Substitutions in an antibody Fv against UniProt B0R6T4

The target is the protein with UniProt accession B0R6T4, modelled here with this sequence: MARFGVDEAGKGPVLGSMFAAAVAGDPAAVPDGVADSKRLSADRRAELDDRVRASMRVGVAEVPVDRIDDPETDMNTLTVAAQADALGRVVADGMAGYVDAGDVNEQRFGRRVANRVAADVAVTAEHGADDEYDLVAAASIVAKVARDAHVDALAAAFDADIGSGYPSDSTTREFLAAYVREHGELPECARASWQTSRDALGAAEQSALDEF

The binder is an antibody Fv with a heavy chain (HC) and a light chain (LC), starting from: VH: EVQLVESGGGLVKPGGSLRLSCAASGARFSDAWMSWVRQAPGKGLEWVGRIKSKFDRETTDYAAPVQGRFTISRDDSKNTLYLQMNSLKTEDTAVYYCTTEHRQEGYYFDYWGQGTLVTVSS VL: DVQMTQSPSSLSASVGDRVTITCRASQGISSALAWYQQRPGKAPNLLIYDASSLESGVPSRFSGSGSGTDFTLTISTLQPEDFATYYCQQANSFPLTFGQGTKVEIK

Predicted complex (target, then binder):
């Protein structure tokens, strides 16, 4: 009996896109090992991603930095839109499944996702759904692998170590500081509305004044 | 299930200060936009201010009567919302509710605490 | 600021009656309107959002309608537990503002 699972990755980073992934198919066909997704090496996640894509239908949606920085929206609304976009690529009428809730009100989150999908689907949203349902855990892996590939592509494009793209990563903060110091502006991959980005701009501005 | 519990209310003289807390459980607090809404005894509801989630920059907005006197903050590691009230006036006497604020087509308050009473009187 | 005016300020009705409460905004707010119920001594709870969408767990006897400036809350078959004060709230722009309330008393 075909079902679906949906999750996202990259809600919190200062660099790059957020991704949502949907996985649809028979729950029994989900590869072994998806339940440990949070403890997996990048290589192991890539292996599981390959196996998920080989046995199941997969949809991926990207939310780029310029949408994230748009003052007319918010991250919870963008998460709804991304999950619905990913899900819409893989579902048909009458399908049911679980999504990882990206908002405080689980039932409203699920309704918002379902309302944005053209197919008539039954969506159940739960916090921590990736810990409870193998299809959601599989979607988590797919989203994380898409995010990892995106970060690798950014690092190659800038010819630099950019770290994980998270504010807590000192490599990421060092990249931002160096780039702003050299170019006088944020790299295009930085979420300008994030405090980490504003801090990097402010620090560079203060250093220029001190050299006066 | 989402639960919100306010504390820190009490009697304070005009010009005094008070800090309210709101403990949240049953949801991922870091996703939440949070608001304070107050209700003077026998009166209607009045929005006080809000703080957005960490992901939306924790920006704050305040109603005009409290601007410059009240400060909303949050500690996501403790799942706690705060309201620091300074330069209190008798018209600040009210039950203070913490709420979750969600955005769809508009801004609505879906979860509410039980409220905590603040009385400002000499 | 958007001012919200409710009518009536209070009403009395019998169990089983159809009750209608209106709310008018001082300027257009599209469908960005909520209705709250507050029972005596309790916190408010959300009934209706986006003018007509029923919040989860709210009985189907409650319904909302309207857009622009004129909005209506309807209780189709009044029950004893519906004794409360009802507030509308415009949700379109800051500062968020509430109507003054409508007290429903059951005879």
């Amino acid at each position: 009996m075909a079902r679906f699972g949906v999750d996202e990755a990259g809600k919190g980073p200062v660099l790059g896109s957020m991704f949502a992934a949907a996985v649809a198919g028979d729950p029994a066909a989900v590869p072994d090992g998806v339940a440990d997704s949070k403890r997996l090496s990048a290589d192991r996640r890539a292996e599981l991603d390959d196996r998920v894509r080989a046995s199941m239908r997969v949809g991926v949606a990207e939310v780029p930095v310029d949408r994230i920085d748009d003052p007319e929206t918010d991250m919870n609304t963008l998460t709804v839109a991304a999950q619905a976009d990913a899900l819409g690529r893989v579902v048909a009428d009458g399908m049911a499944g679980y999504v990882d809730a990206g908002d405080v009100n689980e039932q409203r989150f699920g309704r918002r996702v379902a309302n944005r999908v053209a197919a008539d689907v039954a969506v159940t949203a739960e916090h921590g759904a990736d810990d409870e349902y193998d299809l959601v855990a599989a979607a988590s892996i797919v989203a994380k692998v898409a995010r990892d590939a995106h970060v690798d592509a950014l690092a190659a494009a800038f010819d630099a170590d950019i770290g994980s793209g998270y504010p807590s990563d000192s490599t990421t903060r060092e990249f931002l500081a160096a780039y702003v110091r050299e170019h006088g502006e944020l790299p295009e991959c930085a979420r300008a509305s994030w405090q980490t980005s504003r801090d990097a701009l402010g620090a560079a501005e203060q250093s220029a004044l001190d050299e006066f | 299930e989402v639960q919100l519990v306010e504390s820190g209310g009490g009697l304070v003289k005009p010009g005094g200060s008070l800090r309210l807390s709101c403990a949240a459980s049953g949801a991922r607090f870091s996703d939440a936009w949070m608001s304070w809404v107050r209700q003077a005894p026998g009166k209607g509801l009045e929005w006080v201010g809000r703080i957005k989630s960490k992901f939306d920059r924790e920006t704050t907005d305040y109603a005009a009567p409290v601007q410059g006197r009240f400060t909303i903050s949050r500690d996501d590691s403790k799942n706690t919302l705060y309201l620091q009230m300074n330069s209190l006036k008798t018209e600040d006497t009210a039950v203070y509710y913490c709420t979750t604020e969600h955005r769809q087509e508009g801004y609505y308050f879906d979860y509410w605490g039980q409220g905590t009473l603040v009385t400002v009187s000499s | 600021d958007v001012q919200m005016t409710q009518s009536p300020s209070s009403l009395s009705a019998s169990v089983g009656d159809r009750v209608t409460i209106t709310c008018r905004a001082s300027q257009g707010i599209s469908s960005a309107l909520a209705w709250y119920q507050q029972r005596p001594g309790k916190a408010p709870n959300l009934l209706i959002y986006d003018a007509s969408s029923l919040e989860s767990g709210v009985p189907s006897r409650f319904s909302g309608s309207g857009s622009g400036t004129d909005f209506t809350l309807t209780i189709s078959t009044l029950q004893p537990e519906d004794f409360a004060t009802y507030y509308c709230q415009q949700a379109n722009s800051f500062p968020l503002t509430f109507g003054q309330g409508t007290k429903v008393e059951i005879k």

The site on the target takes in K11 and G12, the segment from E72 to T77, a loop carrying V104 and N105, a helix carrying R108, R111 and R112, and the stretch from S193 to R198. Numbering is sequential along each chain and follows no antibody scheme. Binder residues are marked HC or LC, and unmarked residues belong to the target. All structures and outcomes here come from computational prediction, with no experiment behind them. Each variant is built on and compared with the template, meaning the best design up to that point.

HC R57T, in CDR-H2, is predicted to be strongly deleterious. In the starting design the arginine lies against S193 and W194 and donates a hydrogen bond to the S193 backbone. With threonine, the Fv cannot be placed reliably on the target. Losing those contacts without compensation may be the cause, but there is no dependable structure to confirm it. The starting design remains the template.

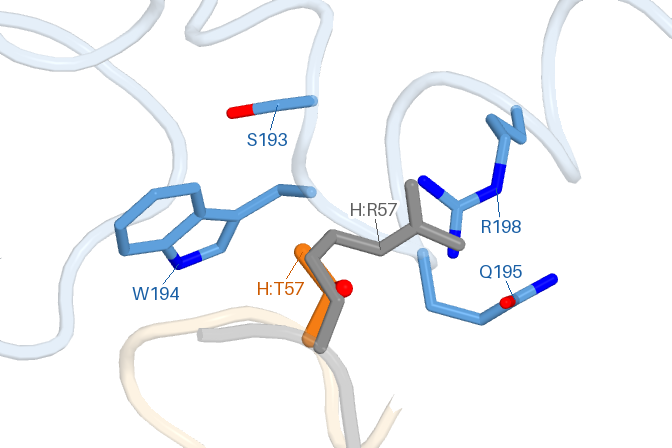
HC R57T near target S193, W194 and R198, with the old side chain in gray, the new one in orange and target residues in blue. These views use one predicted model apiece and draw its polar contacts as dashes; some don't hold up in repeat predictions, and the text doesn't count them.

HC A27M, in CDR-H1, ranks worse and is dropped. Both alanine and methionine rest on V104, so the longer side chain finds no new partner. Elsewhere, HC R28 gains a salt bridge with E8 and HC F55 reaches W194, while HC H102 loses its hydrogen bond to R108. These mixed changes do not clearly account for the decline.

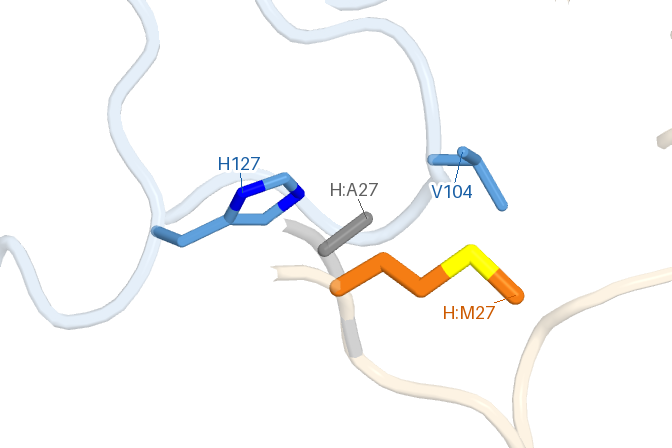
HC A27M with target V104 and H127.

HC A27L is predicted to impair binding severely, and the template is unchanged. The alanine touches V104, but the leucine complex is too uncertain for its contacts to be read. Together with the methionine result, this suggests that extra hydrophobic bulk is not sufficient at this position.

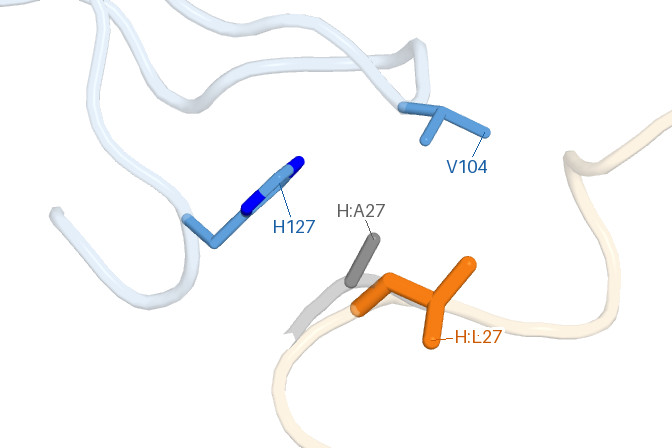
HC A27L with target V104 and H127.

HC A27F ranks far better and becomes the template. Phenylalanine keeps the same partner as alanine, V104. A flat, rigid ring may cover the valine in a way that flexible methionine and branched leucine cannot, although this is an inference. The other changes offer no obvious benefit: HC R28 comes close to the similarly charged K11, HC D56 stops packing against M75, and the HC R103 backbone loses a hydrogen bond to R112.

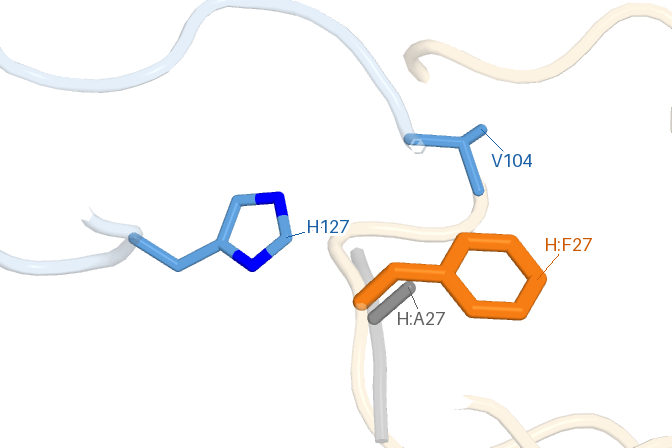
HC A27F with target V104 and H127.

In CDR-H2, HC F55D is predicted to be highly deleterious and is not kept. The template's phenylalanine packs against K11, G12 and M75, whereas the aspartate variant yields no trustworthy binding geometry. An acid might seem a natural partner for K11, but the lysine's hydrocarbon stem, the glycine and the methionine offer a largely nonpolar surface, which probably suits a small charged group poorly.

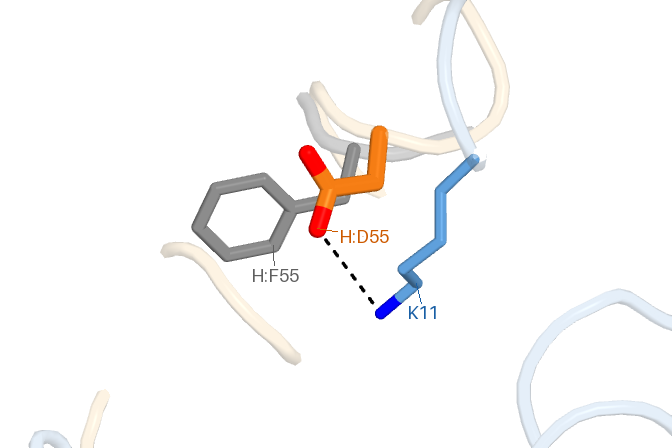
HC F55D near target K11, with the old binder laid onto the new pose.

HC F55Q also ranks far worse, leaving the template as it is. Glutamine still touches K11 and M75 but no longer reaches G12. HC Q104 loses its contact with R112, and LC Y49 its hydrogen bond to R111. Some contacts return, including hydrogen bonds from HC R57 and HC R103 to the backbones of S193 and T73, without rescuing the variant. Since a neutral amide fares badly too, the missing nonpolar ring is a likelier explanation than charge alone.

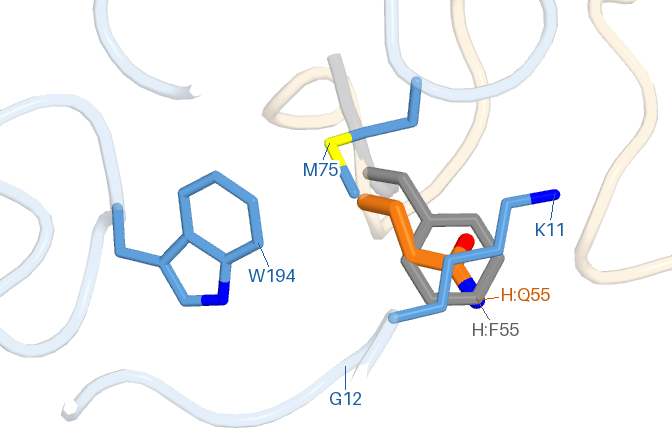
HC F55Q with target K11, G12, M75 and W194.

HC H102Q, in CDR-H3, is predicted to be beneficial and joins HC A27F in the template. Histidine both packs against R108 and forms a hydrogen bond with it, while glutamine keeps only the packing. The contacts do not explain the gain, though they indicate that this hydrogen bond is dispensable in the model.

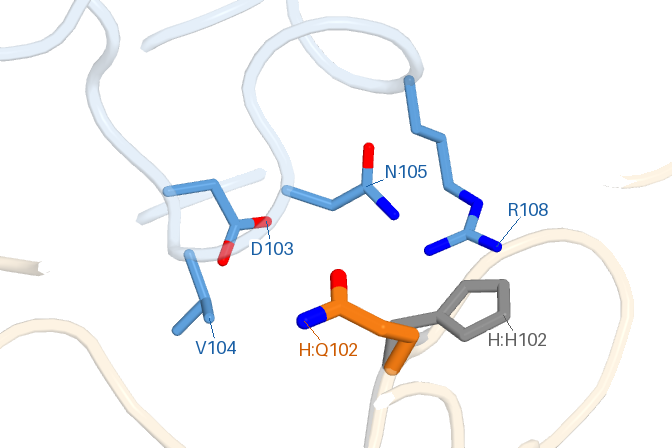
HC H102Q with target D103, V104, N105 and R108.

The combination HC R57N/T100M/R103N ranks far worse and is discarded. In the template, HC R57 rests on S193 and HC T100 on V104, while HC R103 forms a salt bridge with D74 and a hydrogen bond to the E72 backbone. The variant has no reliably predicted complex. It removes two positive charges and enlarges a side chain beside V104, disturbing separate parts of the interface at once, so the loss cannot be assigned to any one substitution.

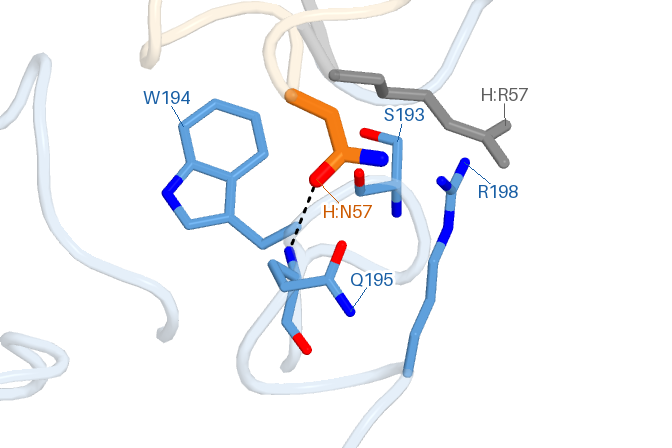
HC R57N with target S193, W194, Q195 and R198.

HC G26H/R57L together with LC E55Q is predicted to impair binding, and none of the three is kept. HC position 26 only grazes H127, whether as glycine or histidine. HC L57 retains the arginine's contact with S193 and adds W194. In CDR-L2, LC Q55 still forms a hydrogen bond to N105, but the glutamate's salt bridge with R108 becomes a hydrogen bond. The HC R103 backbone also regains its bond to R112. Giving up the charge pair with R108 is a plausible cost, although this variant does not isolate it.

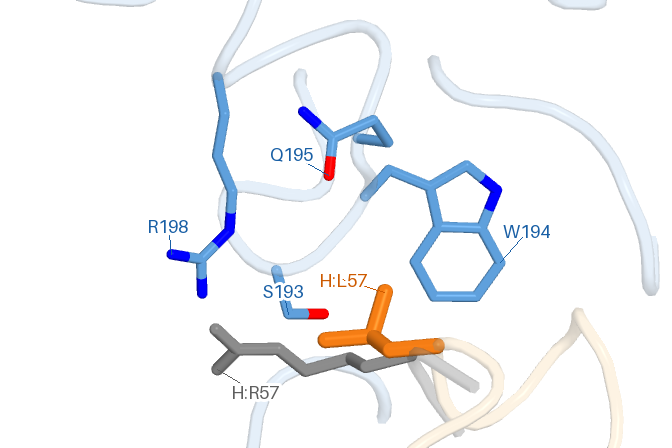
HC R57L with target S193, W194, Q195 and R198.

HC F27H/D110W is predicted to be strongly deleterious, so the template stands. Before the change, HC F27 covers V104, and HC D110 in CDR-H3 makes a hydrogen bond to N105 and a salt bridge with R108. Afterwards, the placement of the Fv is too doubtful to interpret. Histidine is a more polar partner for valine, and tryptophan puts a bulky neutral ring where an acid meets an arginine. Either or both could be responsible.

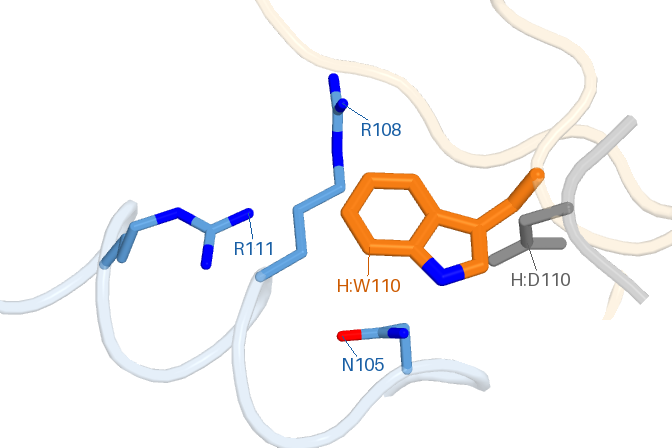
HC D110W with target N105, R108 and R111.

HC R57G/Q102Y/Q104D ranks better, and all three substitutions enter the template. HC G57 gives up the arginine's contact with S193, and its backbone forms a hydrogen bond to R198. HC Y102 lies against both R108 and R112, where glutamine reaches only R108. HC D104 loses the preceding glutamine's contact with R108 but stays against R112 and adds a salt bridge to it. Nearby, HC D110 gains packing against R108 and HC Y111 a hydrogen bond to N105, while HC D56 again touches M75. An aromatic ring and a carboxylate are both good chemical matches for an arginine-rich helix, but the improvement can only be credited to the set.

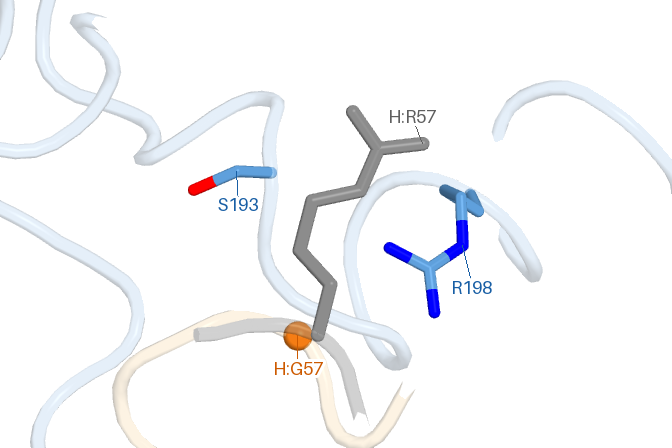
HC R57G with target S193 and R198.

HC F55G/Y102I is predicted to impair binding greatly and is not carried forward. In this template HC F55 touches K11, G12, M75 and W194, and glycine leaves only a backbone hydrogen bond to W194. HC I102 keeps the tyrosine's contact with R108 but loses R112. The bond from HC G57 to R198 also disappears, and HC R103 trades its contacts with E72 and T73 for one with N76. Removing the phenylalanine fits the earlier losses at that position, though removing the tyrosine may contribute as well.

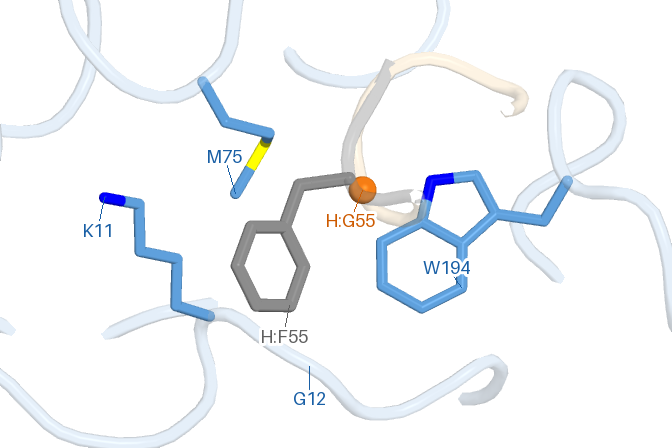
HC F55G with target K11, G12, M75 and W194.

HC R103N on its own is predicted to be roughly neutral, and the template keeps arginine. That arginine packs against T73 and D74, forms a salt bridge with D74 and bonds to the E72 backbone. Asparagine instead makes a hydrogen bond to D74 and, through its backbone, another to T77. LC S56 gains a hydrogen bond to R111, while some other contacts lapse, including a salt bridge from HC R28 to D100. The new polar contacts may offset the old ones, suggesting that a positive charge is not essential here.

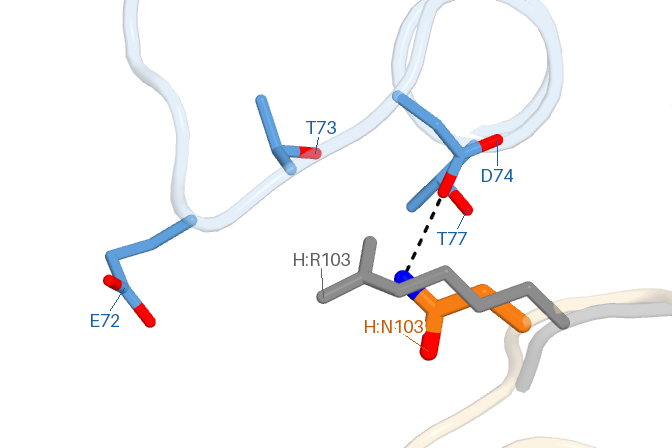
HC R103N with target E72, T73, D74 and T77.

HC F55V ranks worse and is set aside. Valine preserves the contacts with K11, M75 and W194 but falls short of G12. Packing is also lost between HC R103 and T73, HC D104 and R112, and HC D110 and R108. The penalty is milder than those for aspartate and glutamine, albeit on a different template, which fits the idea that a small nonpolar side chain does part of the ring's job.

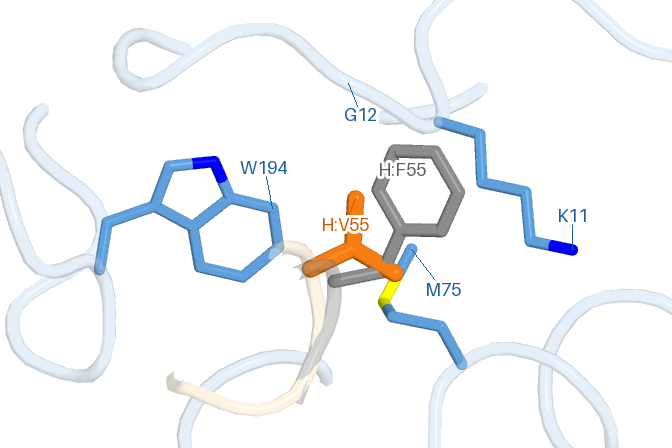
HC F55V with target K11, G12, M75 and W194.

The best design overall carries HC A27F/R57G/H102Y/Q104D with an unchanged LC. It ranks far better than the starting design, and its interface is predicted with confidence. Its sequence is: VH: EVQLVESGGGLVKPGGSLRLSCAASGFRFSDAWMSWVRQAPGKGLEWVGRIKSKFDGETTDYAAPVQGRFTISRDDSKNTLYLQMNSLKTEDTAVYYCTTEYRDEGYYFDYWGQGTLVTVSS VL: DVQMTQSPSSLSASVGDRVTITCRASQGISSALAWYQQRPGKAPNLLIYDASSLESGVPSRFSGSGSGTDFTLTISTLQPEDFATYYCQQANSFPLTFGQGTKVEIK

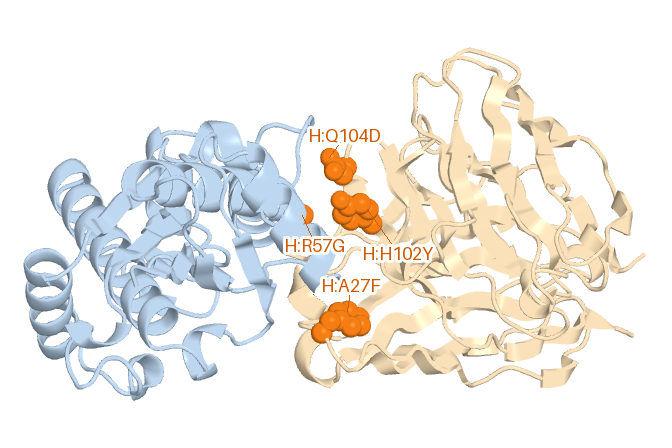
The whole final complex, with the target in pale blue, the binder in pale orange and the side chains that differ from the start as orange spheres.

Against this target, the predictions favor phenylalanine at HC 27, over V104, and at HC 55, against K11, G12, M75 and W194. These positions have the clearest support from single substitutions. Along the arginine-rich helix they favor aromatic and acidic partners, with HC Y102 across R108 and R112, HC D104 paired with R112, and HC D110 and LC E55 paired with R108, although that evidence comes from combined substitutions. HC 103 accepts either arginine or asparagine as a polar partner for D74. HC 57 follows no simple size rule, since threonine alone ranks far worse while glycine is part of a beneficial set. The predictions disfavor methionine or leucine at HC 27, polar or smaller side chains at HC 55 and, less certainly, removal of the acids that face R108.